Target, a DUF3052 domain-containing protein from Deinococcus: MHLKPELRIQVFGEPQPTPEEHITGNTTADPDAVVAHAHNQQELEALLPDLRGAIKKNTLIWLLYPKGNKAFHRDTIHTFMRTQGLQGTSMISVDKIWSAMRFKMLD

Starting design, a minibinder of 92 residues: PSLVARRILNTIKRIFRKTGLKSEKKKKEIINMAESIASKASDKFLEPVLEDFETLLEFVKNNPENFSPETAADGIKDMLAFYGLRLKELLQ

This is the structural model for those sequences.
Amino acid sequence: MHLKPELRIQVFGEPQPTPEEHITGNTTADPDAVVAHAHNQQELEALLPDLRGAIKKNTLIWLLYPKGNKAFHRDTIHTFMRTQGLQGTSMISVDKIWSAMRFKMLD
Amino acid sequence: PSLVARRILNTIKRIFRKTGLKSEKKKKEIINMAESIASKASDKFLEPVLEDFETLLEFVKNNPENFSPETAADGIKDMLAFYGLRLKELLQ
Repeated sequence: MHLKPELRIQVFGEPQPTPEEHITGNTTADPDAVVAHAHNQQELEALLPDLRGAIKKNTLIWLLYPKGNKAFHRDTIHTFMRTQGLQGTSMISVDKIWSAMRFKMLD
Repeated sequence: PSLVARRILNTIKRIFRKTGLKSEKKKKEIINMAESIASKASDKFLEPVLEDFETLLEFVKNNPENFSPETAADGIKDMLAFYGLRLKELLQ
């Protein structure tokens, strides 16, 4: 996942609810990486505006999603994110529960 | 096969050994999937694939409780299906 300790990482969605989740608009703090969690399509759509506000061309982007959801999985996520200008470039099985997909911005 | 392709296949085989997958039928199925992708793809396409499988091997080594033979095999197949989808998109 290339998440080095020195990277500034912004986290979206569960399972990482922290006080920092309520930071609502420091658009001048450009993270090196974003890590998003979404359990379904509705959660993914809800986090996208904030994700877009945080990313730039070289930002490392990972989305974690749960295994076993027939309505929200590898193919639906890849297809939807492409319509949103984000190309899936990598995918890793992280554990029994989570898969992770990496994205880059389409030009 | 290219050096990158051989490294992908060897990394997958190391995951099989580390997780204890014994089914020769399932191993052969997975290797055939990986070989099919490697035969169609450039080394430029395969370099990120290798990195992802090396990362998975690292996860398995560091967190063995998170991977049964079956969950590791299913994870590898899912990753290969994703790369197959990406490759199909590039060839269109």

The site centres on target strand residues G88 to S93, flanked by a helix carrying R74, H78 and R82 and by loops that include M1, H2, V94 and D95. The binder meets it with helices 3 and 4. From helix 3, binder E51 hydrogen-bonds to target H2 and binder D52 to target S90 and the M91 backbone, while binder T55 and F59 rest on target I92. From helix 4, binder F82 lies between the target's strand and helix, and binder D78 and E89 form salt bridges with target R74 and R82, respectively.

Every structure and outcome here is computed rather than measured. Each mutant changes the binder and is compared with the baseline, the best design up to that point.

What does L56Y do in helix 3?

Result: Predicted binding is weaker. Leucine only grazes target S93, whereas tyrosine packs against it. However, binder D52 loses its packing on target S90 and its hydrogen bond to the M91 backbone, and binder F59 leaves target M1. The larger ring may disturb how the helix sits.

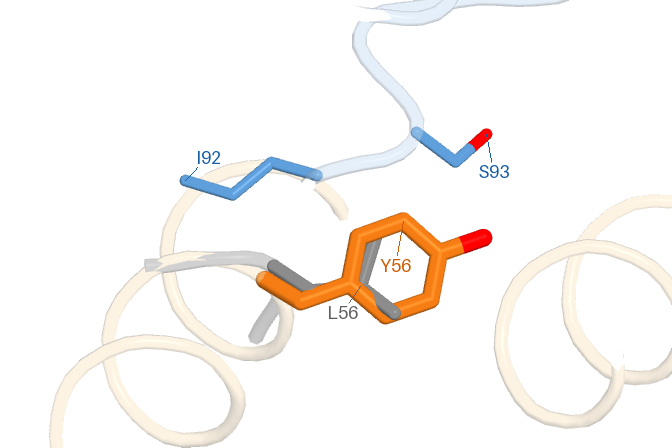
L56Y near target I92 and S93, with the old side chain gray, the new one orange and target residues blue. Here and below, any dashes link polar atoms that lie close in one sampled model; the text follows the consensus of the predictions, so the two can differ.

How does G75S fare in helix 4?

Result: It is expected to hurt. Glycine just brushes target S93, and serine adds hydrogen bonds to target K67 and S93. Meanwhile, binder D52 loses contact with target S90, M91 and I92, so the new bonds may come at the expense of fit elsewhere.

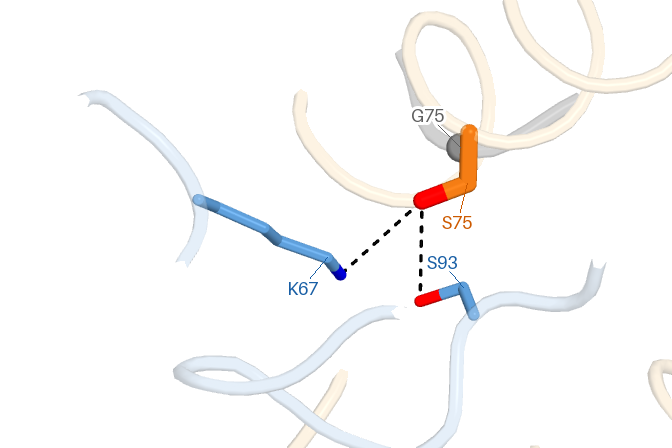
G75S with target K67 and S93.

What follows from A81G, also in helix 4?

Result: Predicted binding is much weaker. Alanine's faint contact with target R74 disappears, as do the bond from binder D52 to the target M91 backbone and the packing of binder N66 on target D95. Glycine can loosen a helix, but these contacts do not readily explain so large a drop.

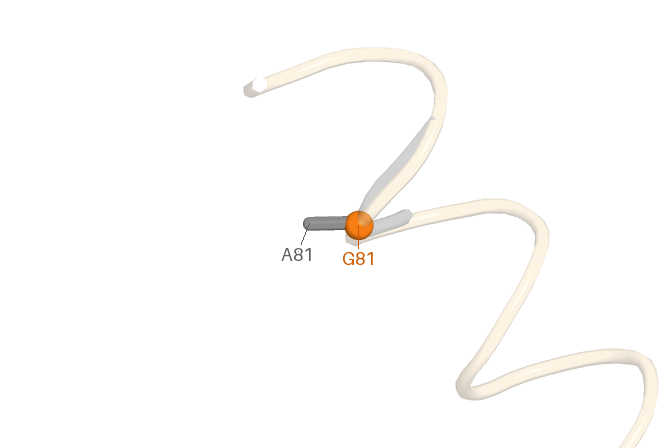
A81G, with the old binder overlaid on the new pose and no target residue near enough to draw.

What happens with T55D/M79Y, in helices 3 and 4?

Result: The pair is expected to hurt badly, and the mutant cannot be placed reliably on the target. In the baseline, both residues pack on target I92, and methionine also covers target M91. A charge or a bulky ring could suit this nonpolar patch poorly, though neither change is tested alone.

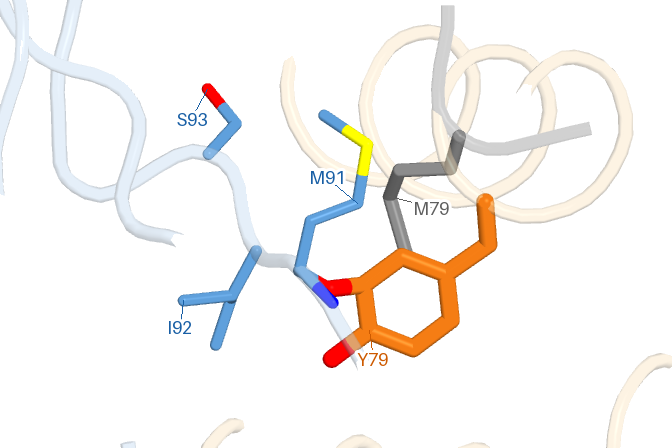
M79Y with target M91, I92 and S93.

How does F59Y/T71I, in helices 3 and 4, compare?

Result: Predicted binding is stronger, and this mutant becomes the baseline. Phenylalanine packs on target M1, I92 and V94. Tyrosine keeps the latter two contacts, adds packing on target E21 and hydrogen-bonds to E21 and the M1 backbone. Isoleucine rests on target K96, where threonine has no lasting contact. Either change could contribute to the gain, which comes despite binder D52 and D78 losing some contacts.

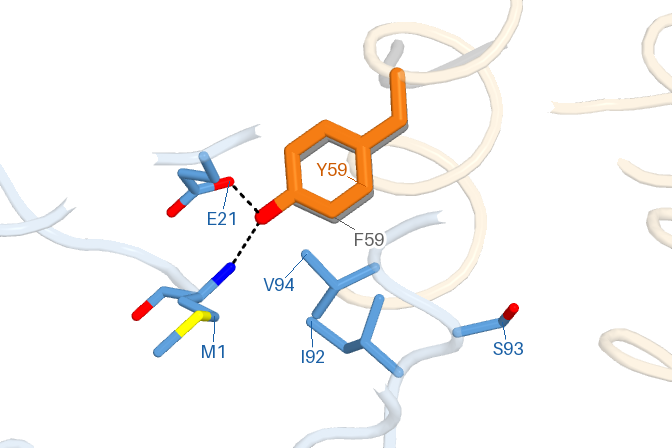
F59Y with target M1, E21, I92, S93 and V94.

What is the effect of F82N/E89R in helix 4?

Result: Predicted binding falls sharply, with no trustworthy pose. Binder F82 ordinarily packs against target R74, H78, G88 to M91 and M101, a broad surface that a small, polar asparagine is unlikely to fill. Binder E89 hydrogen-bonds to target H78 and pairs with target R82, which an arginine could repel. The two effects cannot be separated here.

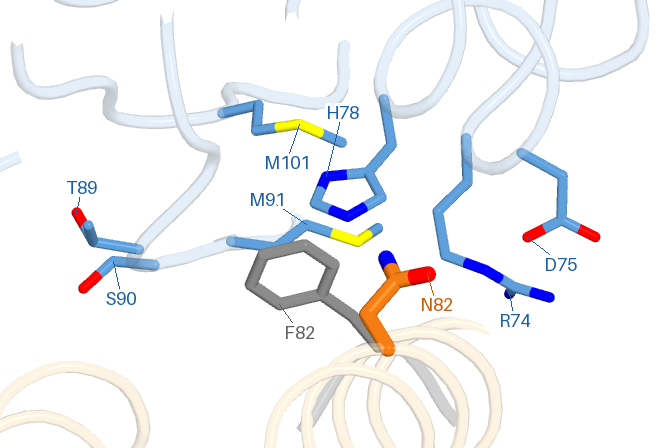
F82N overlaid on the earlier pose, with target R74, D75, H78, T89, S90, M91 and M101.

What does D78E do in helix 4?

Result: Predicted binding is weaker. Glutamate still packs on target M91 but loses aspartate's salt bridge to target R74. Since the charge is the same, the extra methylene probably leaves it poorly positioned.

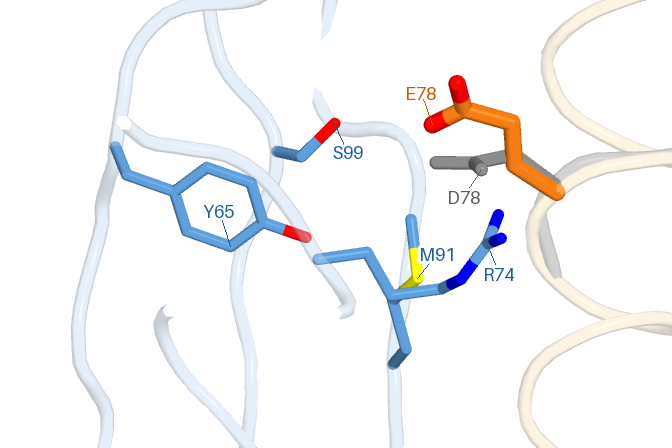
D78E with target Y65, R74, M91 and S99.

How does A81G fare on the F59Y/T71I baseline?

Result: Predicted binding is about the same, and the change is not kept. Both alanine and glycine only skim target R74, and the backbone of binder D78 regains a hydrogen bond to it. The large penalty seen in the starting design does not recur, so alanine's methyl group is not consistently needed.

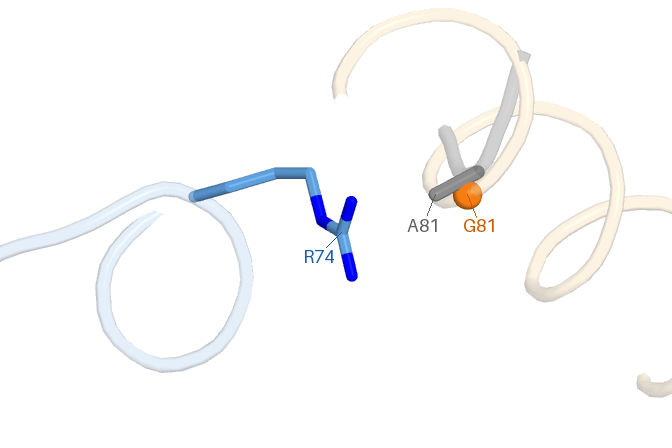
A81G with target R74.

What follows from D78K/A81R in helix 4?

Result: The pair is expected to hurt greatly, and no dependable pose emerges. Aspartate packs on target M91 and pairs with target R74, which alanine also lightly touches. Putting two positive side chains beside that arginine plausibly turns attraction into repulsion, though the share of each is unknown.

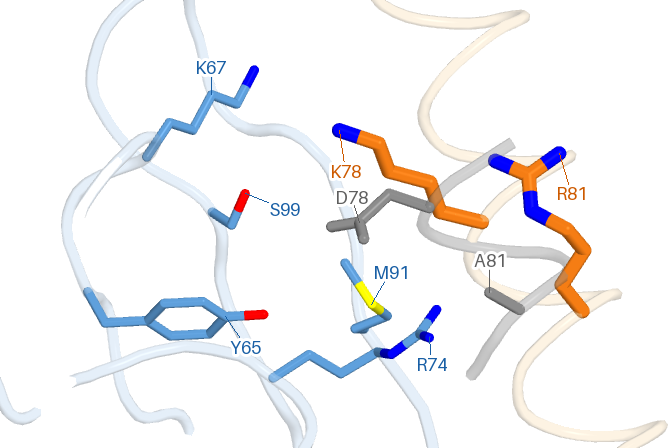
D78K/A81R with target Y65, K67, R74, M91 and S99.

What happens with E89Q in helix 4?

Result: Predicted binding hardly moves, and the baseline stands. Glutamine gives up the hydrogen bond to target H78 and the salt bridge to target R82, keeping only glancing contact with target H78 and Q87. Binder L85 also leaves H78, while binder D52 recovers its bond to the target M91 backbone. This salt bridge appears dispensable.

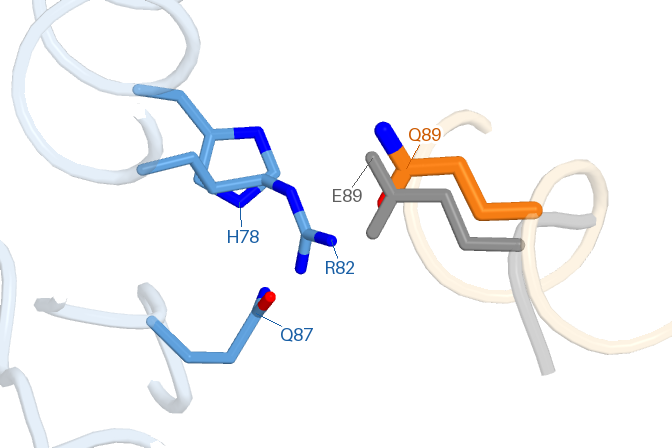
E89Q with target H78, R82 and Q87.

How does M79L/R86M, both in helix 4, compare?

Result: Predicted binding is far weaker, and the mutant's placement is uncertain. Binder M79 packs on target M91 and I92, and binder R86 hydrogen-bonds to the target G88 backbone. Branched leucine may fit less well than flexible methionine, and a methionine side chain at 86 cannot donate that bond. Either change could be responsible.

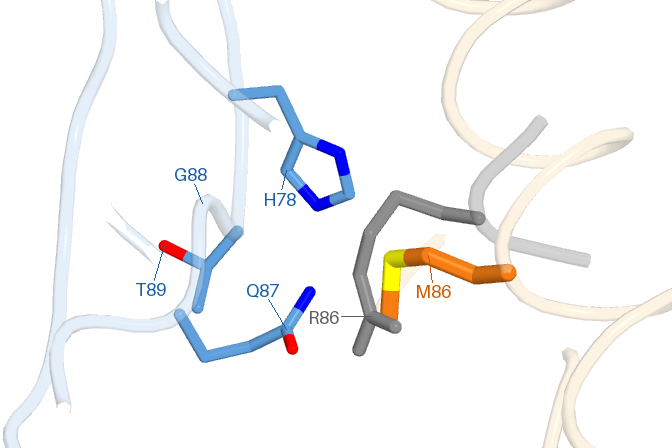
R86M with target H78, Q87, G88 and T89.

What is the effect of Y59M in helix 3?

Result: It is expected to hurt considerably. Methionine still packs on target I92 and V94 but loses tyrosine's hydrogen bonds to the target M1 backbone and E21, along with the packing on E21. Binder D52 also slips off target I92. Nonpolar contact alone seems a poor substitute for a ring tipped with a hydroxyl.

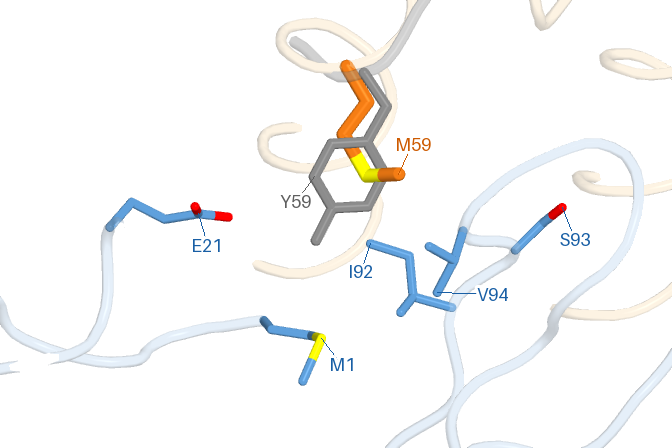
Y59M with target M1, E21, I92, S93 and V94.

What does E89K do in helix 4?

Result: Predicted binding drops steeply, and the binder adopts a different pose. Glutamate's links to target H78 and R82 vanish, and lysine finds no stable partner. Because glutamine loses the same bonds at little cost, the likelier problem is a positive charge near target R82.

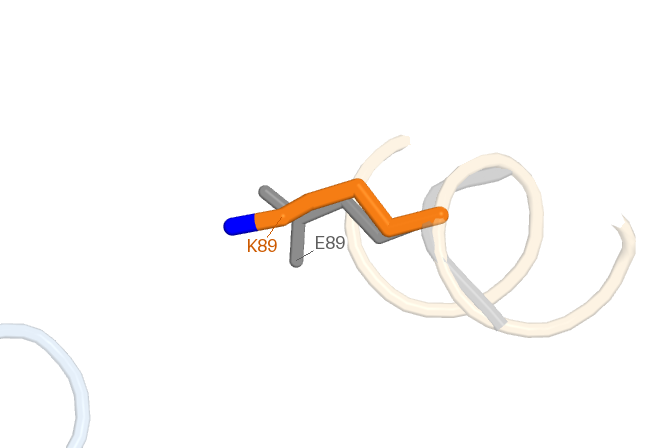
E89K, with the old binder overlaid on the new pose and no target residue near enough to draw.

How does Y59L fare in helix 3?

Result: Predicted binding is much weaker. Leucine merely brushes target I92, S93 and V94 and no longer reaches target M1 or E21. Renewed packing of binder D52 on target S90 does not compensate. As with methionine, the loss suggests that tyrosine's reach and hydrogen bonding matter.

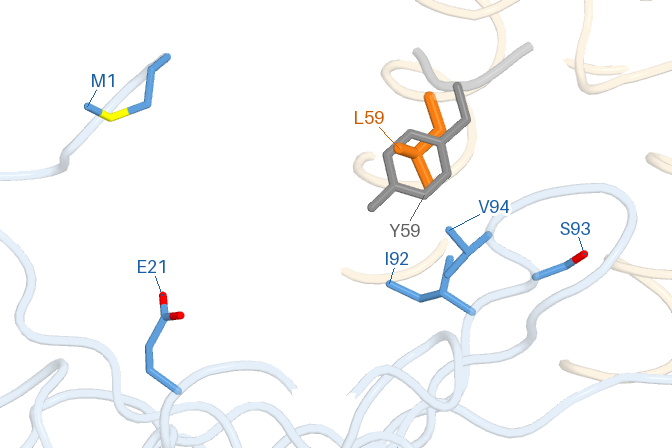
Y59L with target M1, E21, I92, S93 and V94.

What follows from D52E in helix 3?

Result: It is expected to help, and it joins F59Y/T71I in the baseline. Aspartate hydrogen-bonds to target S90 and packs on target I92. Glutamate instead hydrogen-bonds to target H2 and packs on H2 and S90. The longer side chain may fit this space more comfortably.

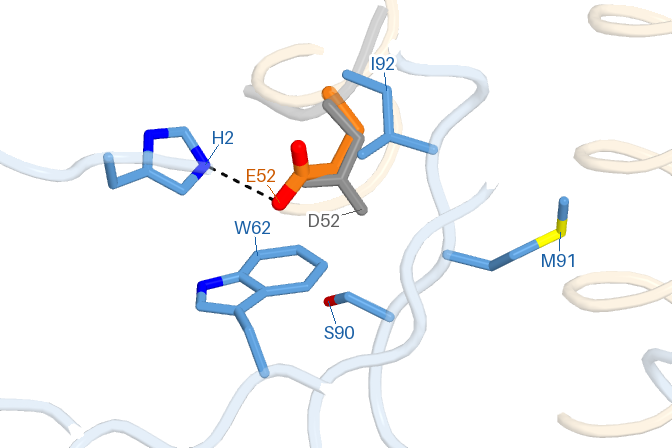
D52E with target H2, W62, S90, M91 and I92.

What happens with L56Y on the D52E/F59Y/T71I baseline?

Result: Predicted binding is far weaker, and no convincing pose is found. Leucine now packs on target I92 and S93. Tyrosine is disfavored in both backgrounds, which suggests there is too little room for its ring.

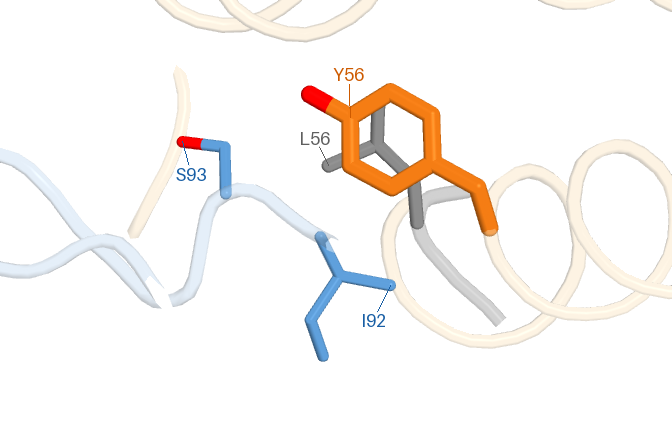
L56Y with target I92 and S93.

What is the effect of E52Q in helix 3?

Result: Predicted binding is stronger, and the change is kept. Glutamine gives up glutamate's bond to target H2 and only lightly touches target M1, W62, S90, M91 and I92. Binder E51 also loses its packing on H2, but binder Y59 regains its hydrogen bond and packing with target E21, and binder N63 meets target E20. Glutamine's own contacts do not explain the gain. Keeping the length while dropping the charge may let the helix settle better.

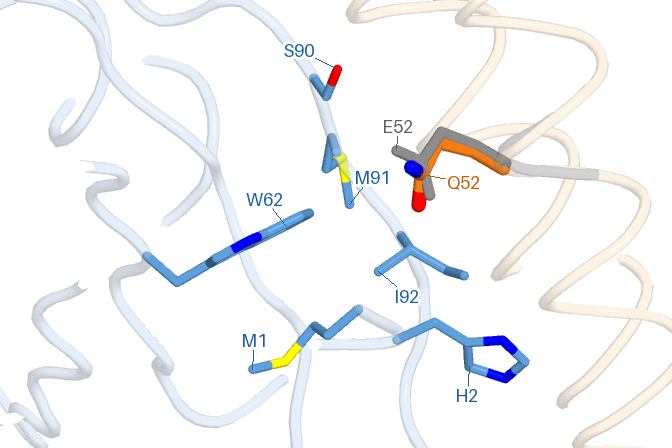
E52Q with target M1, H2, W62, S90, M91 and I92.

The best design carries D52Q/F59Y/T71I. Its predicted binding is much stronger than that of the starting design, and its interface is modelled with confidence.

Final design: PSLVARRILNTIKRIFRKTGLKSEKKKKEIINMAESIASKASDKFLEPVLEQFETLLEYVKNNPENFSPEIAADGIKDMLAFYGLRLKELLQ

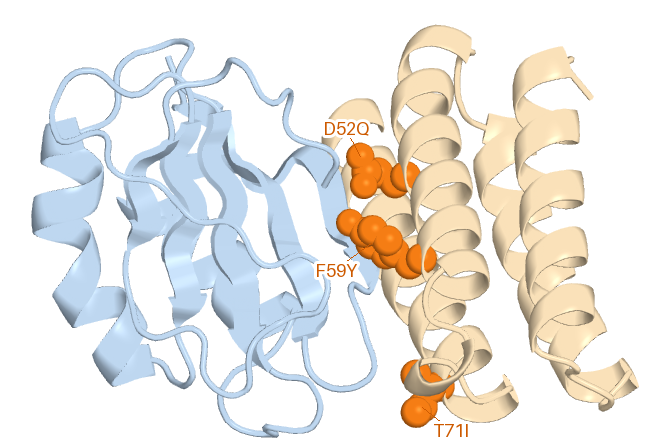
The final complex, with the target pale blue, the binder pale orange and side chains that differ from the start as orange spheres.

The predictions favor a binder that covers the target's strand around M91 and I92 with nonpolar side chains and makes polar contacts at its edges. On helix 3, they favor tyrosine at 59, which packs on target I92 and V94 while bonding to target M1 and E21, and leucine over tyrosine at 56. At 52, neutral glutamine does best, followed by glutamate and then aspartate.

On helix 4, they favor the short aspartate at 78 for pairing with target R74, glycine over serine at 75, and an acidic or neutral polar residue at 89. Binder F82 makes the broadest contact, supported by T55 and M79 on target I92, R86 on the target G88 backbone and I71 on target K96. These are sensible to retain, although each is changed only as part of a pair.

The predictions argue against positive charge facing target R74 or R82, extra bulk at 56 and an aliphatic side chain at 59. They also show that a new hydrogen bond need not improve predicted binding when neighboring contacts are lost.